# Swapping side chains on a minibinder for an Enterococcus DUF3958 protein

The target is a DUF3958 domain-containing protein from Enterococcus: MEKKQHRQQELEEQYDEEVQRIRQQQKKLNEQFIHFRRETGRLVEKVMHFTKNDSWNNRRFYQVMEQNNRVIRQAKNHYMQQLEEKARELTKHHQEELEKFQE

The starting design is a 90-residue minibinder: MSKKLKKVAKESPKKVAKAAASNPSKDNSPFVQFVVKQYFKIYKDLAKILEELVEDSDDDDDDDDEEEEFAVEIINDFRTELEKFIKKVS

Structure prediction before any mutation:
């Protein structure tokens, strides 16, 4: 009885640690994306100020930067989804391990 | 004119690519690898756009130096932010 309860507690602690590791990876990924967006916005502001909002030159530059933002956002969402799938697989495996401690 | 801008644009991508290649154990983050590749693509496009801005400037004065200096500043800012990003993910 005590050995089963102790091992079940160890499995819960292992699971919690692995989930937290995934959440830290998701947090880091989101922070990296936000940092990229912020610095890209700063560069766009510098170009618009220098060109005095000349629509021809600003349009080309802005289109390039907006396309890059979209591509990077799609990549961030893709890798975030992979981390979410990893968390779901981890939870499924943990539940299967807990079933071994039933009567 | 364009020699200074082309020198900065060529030198910066090579240095960043070399840093990324020398840290292969940090390549376990596909997102970072993708961002680095996208920065290189954009870096070349930015240099070309900024060269066109400098070429469209007034030819009458030394104002071309000021516009080229601004273009170099933007390219260096972009490179600096890429280097900071790589360090944070290291």
């Amino acid at each position: 009885m005590e050995k089963k309860q102790h091992r079940q507690q160890e499995l819960e602690e292992q699971y919690d640690e692995e989930v937290q590791r995934i959440r830290q990876q998701q947090k880091k990924l989101n922070e990296q994306f936000i940092h990229f967006r912020r610095e890209t916005g700063r560069l766009v502001e510098k170009v618009m100020h220098f060109t005095k909002n000349d629509s021809w030159n600003n349009r080309r530059f802005y289109q390039v930067m907006e396309q890059n933002n979209r591509v990077i956002r799609q990549a961030k969402n893709h890798y975030m989804q992979q981390l979410e799938e990893k968390a779901r697989e981890l939870t499924k495996h943990h539940q299967e391990e807990l079933e071994k401690f039933q009567e | 004119m364009s020699k200074k801008l082309k020198k900065v644009a060529k030198e910066s991508p090579k240095k960043v690519a070399k840093a990324a290649a020398s840290n292969p154990s940090k390549d376990n983050s596909p997102f970072v690898q993708f961002v680095v590749k996208q920065y290189f693509k954009i870096y070349k496009d930015l240099a070309k756009i900024l060269e066109e801005l400098v070429e469209d400037s007034d030819d009458d004065d030394d104002d071309d130096d000021e516009e080229e200096e601004f273009a170099v500043e933007i390219i260096n800012d972009f490179r600096t932010e890429l280097e900071k990003f790589i360090k944070k993910v290291s």

The site is a long, mostly helical surface, and the binder lays its second and third helices along it. Helix 2 runs from the target's Y79, past I72, N68 and F61, to R60. Helix 3 covers the target's F50, V47 and L43, beside a charged edge formed by K46, R42 and E39.

Every structure and outcome here comes from computation, and none has been measured in a lab. Each candidate makes one or two swaps in the current lead, the best design so far, and is compared with it. Swaps always refer to binder residues.

1. E52→Y + D56→I is predicted to be harmful. In the current lead, E52 on helix 2 forms a salt bridge with the target's R60, while nearby D56 has no consistent partner. Tyrosine cannot replace that charge pairing, which may be part of the cost. The candidate cannot be placed reliably on the target, so its new contacts are unknown.

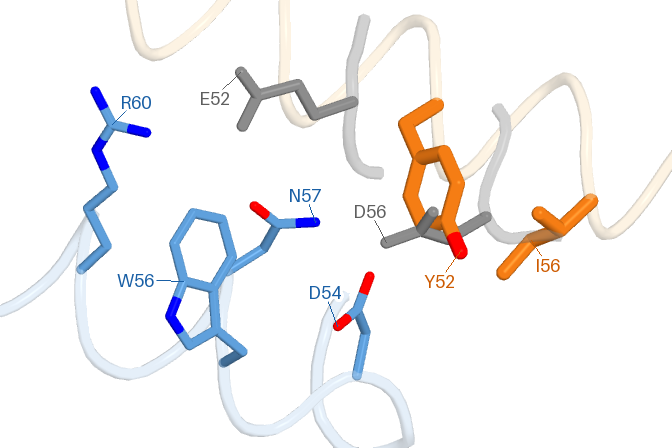
E52→Y + D56→I near target residues D54, W56, N57 and R60, with old side chains in gray, new ones in orange and the target's residues in blue. Here and below, any dashes link polar atoms that lie close in one sampled model; a bond that most other predictions lack is treated as absent in the text.

2. Y39→L + D45→I is predicted to diminish binding. Both positions lie on helix 2, where Y39 rests against the target's F36 and D45 against its V64. Hydrophobic replacements might seem to suit such partners, but their shapes differ from the originals. No dependable structure of the complex emerges to show which swap is responsible.

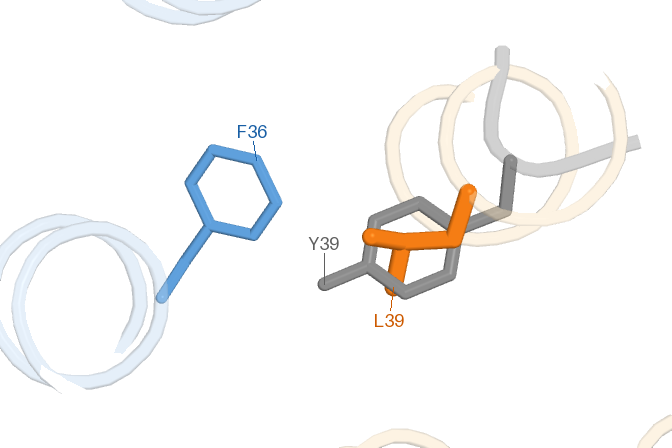
Y39→L beside the target's F36.

3. With Y39→R + E73→K, the predicted effect is harmful. Arginine puts a charge where the binder's ring meets target F36. On helix 3, lysine replaces a glutamate that grazes target K46, bringing like charges together. Either change could be unfavorable, though the modelled placement is too uncertain to confirm it.

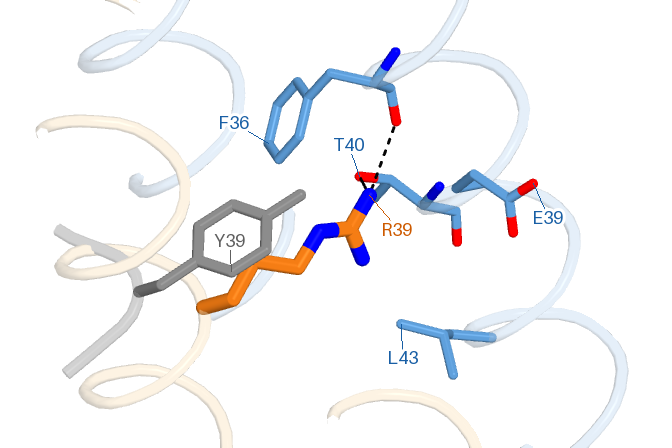
Y39→R with target residues F36, E39, T40 and L43.

4. K88→L is predicted to diminish binding. K88 sits in the loop at the binder's end and only brushes the target's H35. So faint a contact does not explain the loss, and the leucine version has no trustworthy bound arrangement to inspect.

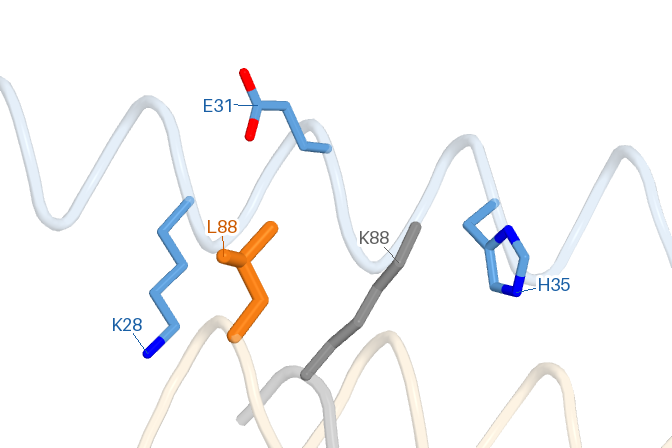
K88→L laid onto the earlier design's pose, near target residues K28, E31 and H35.

5. The pair F31→Q + Q38→V is predicted to be harmful. Near the start of helix 2, F31 nestles among the target's L29, Q32, I72, A75, K76 and Y79. Further along, Q38 hydrogen-bonds to target N68 and leans on V71 and I72. The swaps remove both a well-surrounded ring and a hydrogen-bonding amide, and either loss might be why the binder's position becomes unclear.

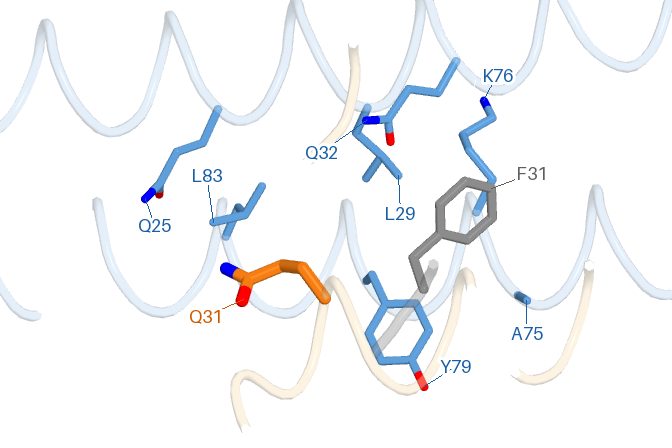
F31→Q laid onto the earlier design's pose, among target residues including L29, Q32, A75, K76 and Y79.

6. F31→Y, on its own, is predicted to diminish binding. Tyrosine keeps the ring and adds only a hydroxyl, yet the complex is no longer modelled with confidence. A reasonable inference is that the pocket around target L29, I72 and Y79 prefers a nonpolar occupant, which would also fit the glutamine result.

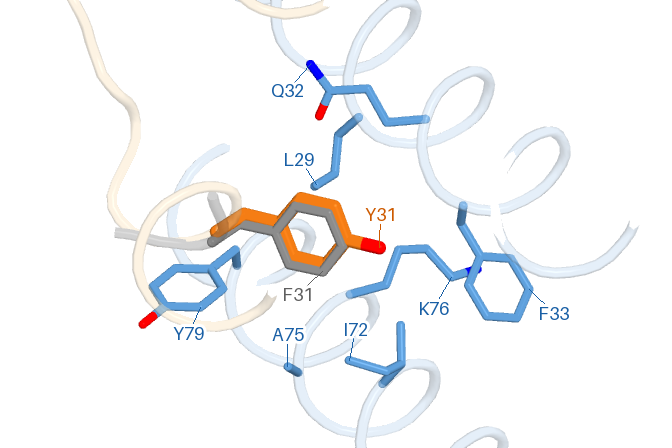
F31→Y among the target's L29, Q32, F33, I72, A75, K76 and Y79.

7. D77→N is predicted to be harmless, with no real gain either. D77 on helix 3 makes a salt bridge with the target's K46, whereas the neutral asparagine keeps no lasting contact. That bridge appears dispensable in this design, perhaps because water competes well for charges at an interface's edge. The swap is not kept.

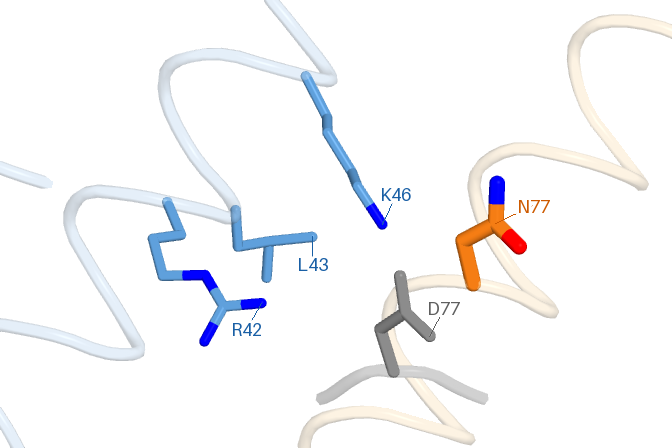
D77→N near the target's R42, L43 and K46.

8. For F85→I, predicted binding stays about the same. The phenylalanine, late in helix 3, skims target Q32, while isoleucine settles against target F36. Elsewhere, binder F31 gains target F36 and binder F34 loses target I72, among other small trades that seem to cancel out. The starting design remains the current lead.

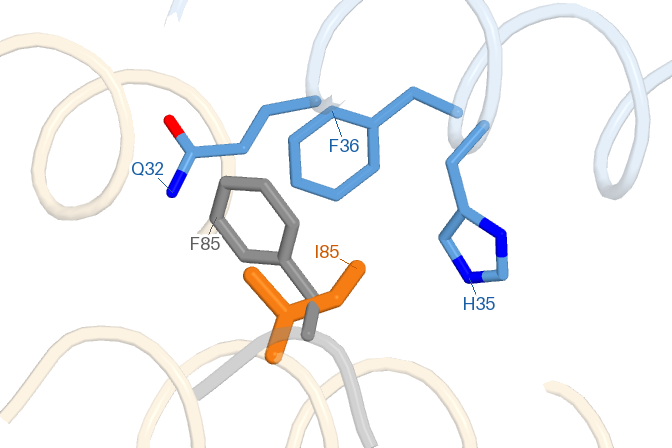
F85→I with target residues Q32, H35 and F36.

9. Y39→G + L46→A is predicted to be harmful. These helix 2 residues lie against the target's F36 and F61, respectively, and the swaps strip away most of the bulk that meets those rings. Glycine also tends to weaken a helix. Both effects are plausible, but the candidate's place on the target is unresolved.

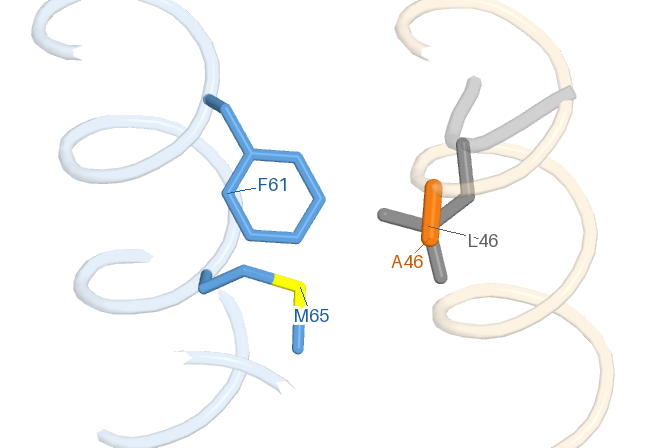
L46→A beside the target's F61 and M65.

10. L53→Y + E81→K is predicted to boost binding greatly. Toward the end of helix 2, L53 touches only target N57. Tyrosine reaches the target's F50, T51, D54 and W56 and hydrogen-bonds to D54, a good match for a ring with a polar tip. On helix 3, E81 pairs with target R42 but sits close to the negative target E39. Lysine turns that likely repulsion into a salt bridge with E39 and also lies along the target's F36, T40 and L43. Binder E66 picks up target F50 as well. The swaps arrive together, so neither can claim the gain alone, and both pass into the new current lead.

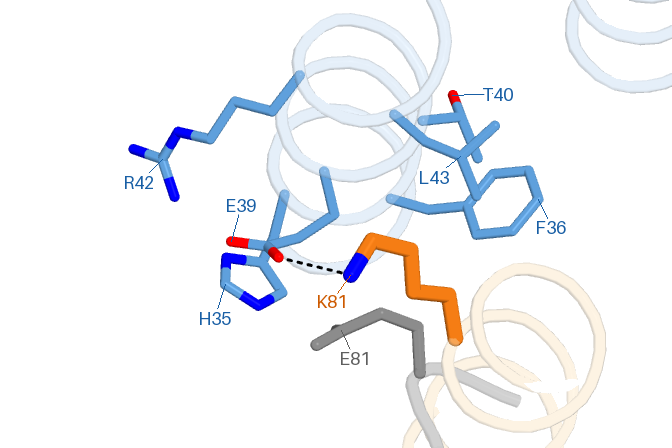
E81→K among the target's H35, F36, E39, T40, R42 and L43.

11. F31→Q + Y53→W is predicted to diminish binding sharply. Tryptophan retains most of the tyrosine's contacts, including the hydrogen bond to target D54. Glutamine at position 31 keeps target Y79 and hydrogen-bonds to target Q82, but lets go of L29, A75 and K76. The bond between binder Q38 and target N68 also disappears. These losses and candidate 6 cast suspicion on position 31, without clearing the tryptophan.

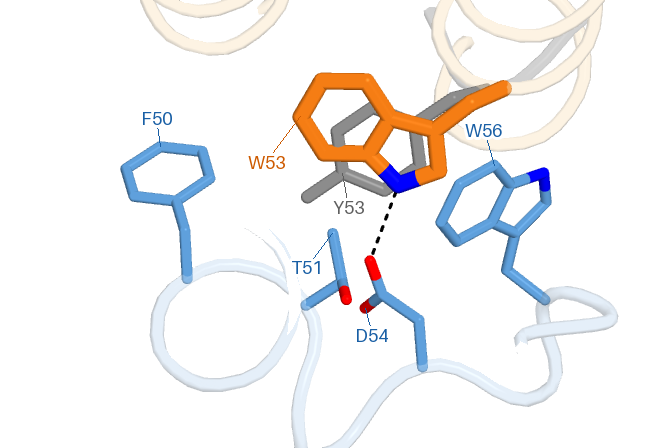
Y53→W with the target's F50, T51, D54 and W56.

12. The combination Y53→S + F85→M is predicted to be very harmful. Serine touches only target N57, giving up the F50 and W56 patch and the bond to D54. Methionine finds no stable contact, whereas F85 in the current lead meets the target's Q32, F33 and F36. The whole binder shifts, plausibly because it has lost an aromatic anchor toward each end of the site.

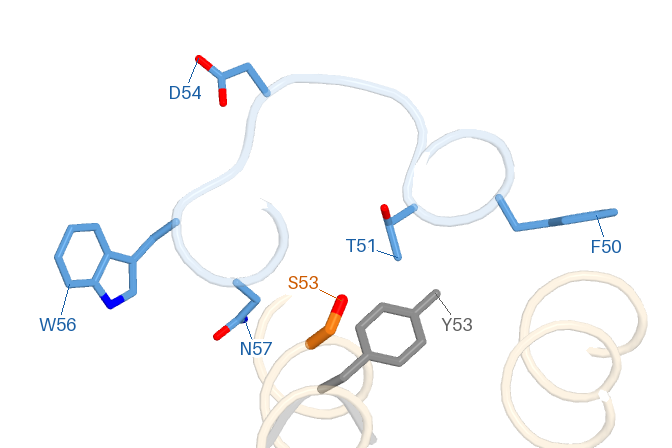
Y53→S near target residues F50, T51, D54, W56 and N57.

13. K88→Y is predicted to be harmful. In the current lead, K88 touches target Q32 and has a backbone hydrogen bond with target K28. Tyrosine keeps Q32 and adds target H35 but loses that bond, while binder I74 and F78 shed contacts along helix 3. Since leucine also fares poorly here, this loop position may prefer a flexible, charged side chain.

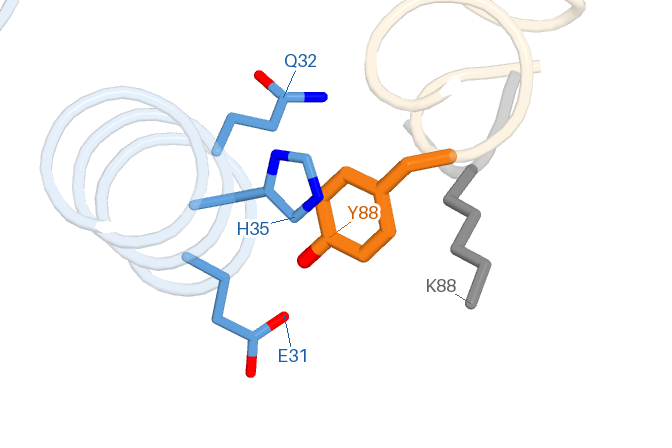
K88→Y near the target's E31, Q32 and H35, with the old binder laid onto the new pose.

14. D27→E is predicted to be helpful. The position lies in a loop before helix 2, and neither acid holds a contact with the target. The differences appear nearby: binder P30 gains target Y79, and binder F31 gains the target's Q32 and F33 while losing A75. The longer side chain may adjust how the helix begins, but the contacts offer no direct explanation. This candidate becomes the current lead.

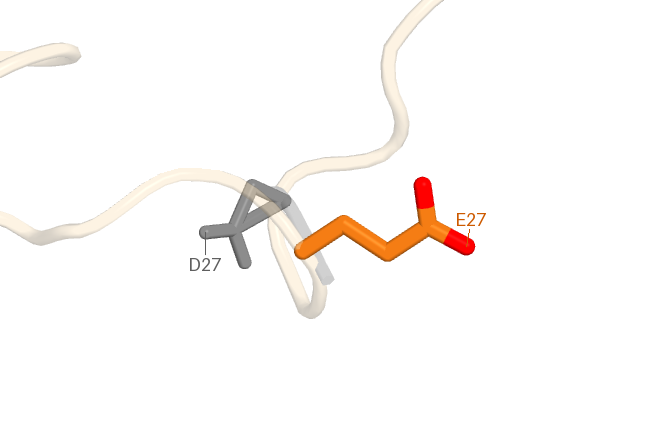
D27→E with the old binder laid onto the new pose and no target residue close enough to draw.

15. Q38→T + I49→L brings a large predicted drop in binding. Threonine keeps target V71 but loses I72 and the hydrogen bond to N68, probably because it is too short. Further down helix 2, I49 fits against the target's W56, R60 and F61, and leucine trades W56 for V64. This candidate alone cannot divide the cost between the swaps.

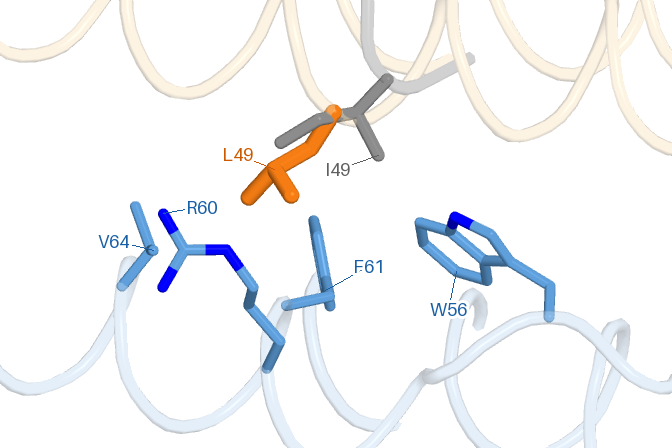
I49→L among the target's W56, R60, F61 and V64.

16. Q38→T + F85→Y is predicted to be strongly harmful. Threonine again holds only target V71. Tyrosine at position 85 preserves the contacts with target Q32 and F36 and adds F33, although binder V35 loses the target's F36 and I72. Two steep declines now share Q38→T, which points toward that swap, though the added hydroxyl at position 85 may contribute.

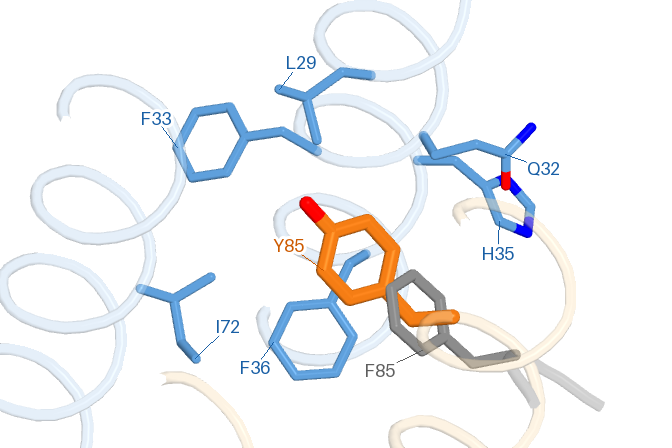
F85→Y with target residues including Q32, F33, H35 and F36.

17. E66→R is predicted to diminish binding substantially. E66 on helix 3 lies against target F50, the same ring that binder Y53 meets, and arginine makes no persistent contact. Far away, binder P30 and F31 lose their recently gained contacts. The charge reversal may disturb how the binder sits, but the local change hardly explains so large an effect.

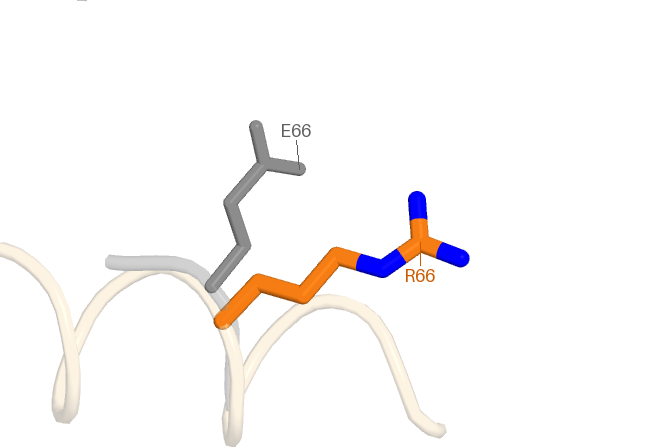
E66→R with the old binder laid onto the new pose and no target residue near enough to show.

18. I49→L, by itself, is predicted to be harmful. Leucine keeps target R60, adds V64 and makes a backbone hydrogen bond with target W56, but its side chain no longer rests on W56 or F61. The two isomers are the same size, so branching seems to matter. The loss is milder than in candidate 15, suggesting that Q38→T carries a cost of its own there.

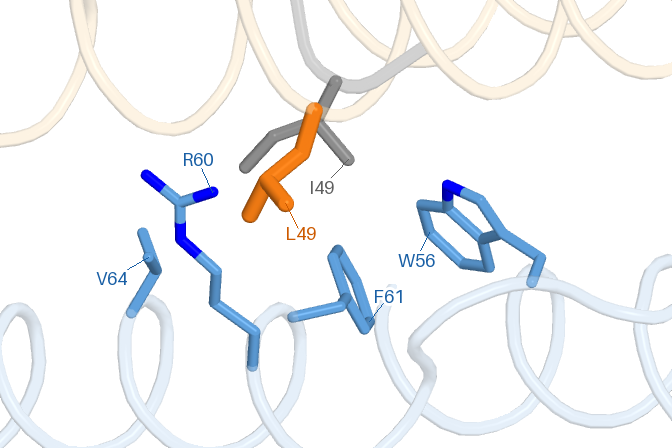
The single swap I49→L beside target residues W56, R60, F61 and V64.

The best design overall is candidate 14, which carries D27→E + L53→Y + E81→K. Its interface is modelled with confidence, and it is predicted to bind far better than the starting design.

Its sequence is: MSKKLKKVAKESPKKVAKAAASNPSKENSPFVQFVVKQYFKIYKDLAKILEEYVEDSDDDDDDDDEEEEFAVEIINDFRTKLEKFIKKVS

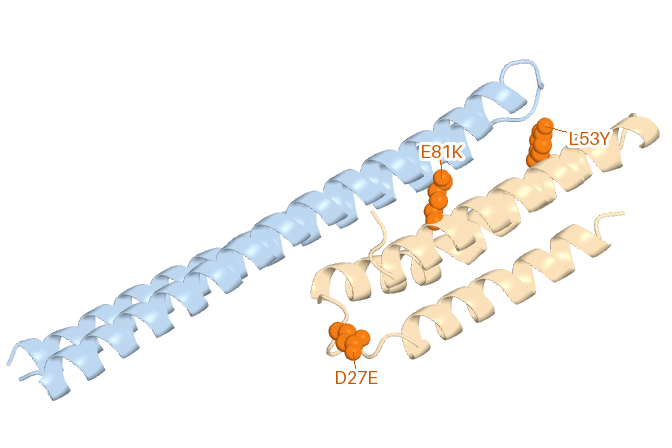
The whole final complex, with the target in pale blue, the binder in pale orange and the side chains that differ from the start as orange spheres.

Against this target, the predictions favor two helices with aromatic anchors toward both ends of the site. On helix 2, that means phenylalanine at position 31 for the pocket around target L29, I72 and Y79, and tyrosine at 53 to meet target F50 and W56 while bonding to D54. Between them, glutamine at 38 reaches target N68, and isoleucine at 49 fits target W56 and F61, with binder L46 adding hydrophobic bulk alongside.

On helix 3, the predictions favor lysine at 81 opposite target E39, though its benefit is seen only together with Y53. They also favor glutamate at 66 beside target F50 and a hydrophobic residue at 85 near target F36, where isoleucine does about as well as phenylalanine in the starting design. In the loops, they prefer glutamate at 27 and lysine at 88. The salt bridge from position 77 looks optional, at least in the starting design.

The changes to avoid, by these predictions, are polar groups at 31, leucine at 49, arginine at 66, and leucine or tyrosine at 88. Shortening the side chains at 38, 46 or 53, or replacing binder Y39 or E52, also looks unfavorable, although that evidence comes only from paired swaps.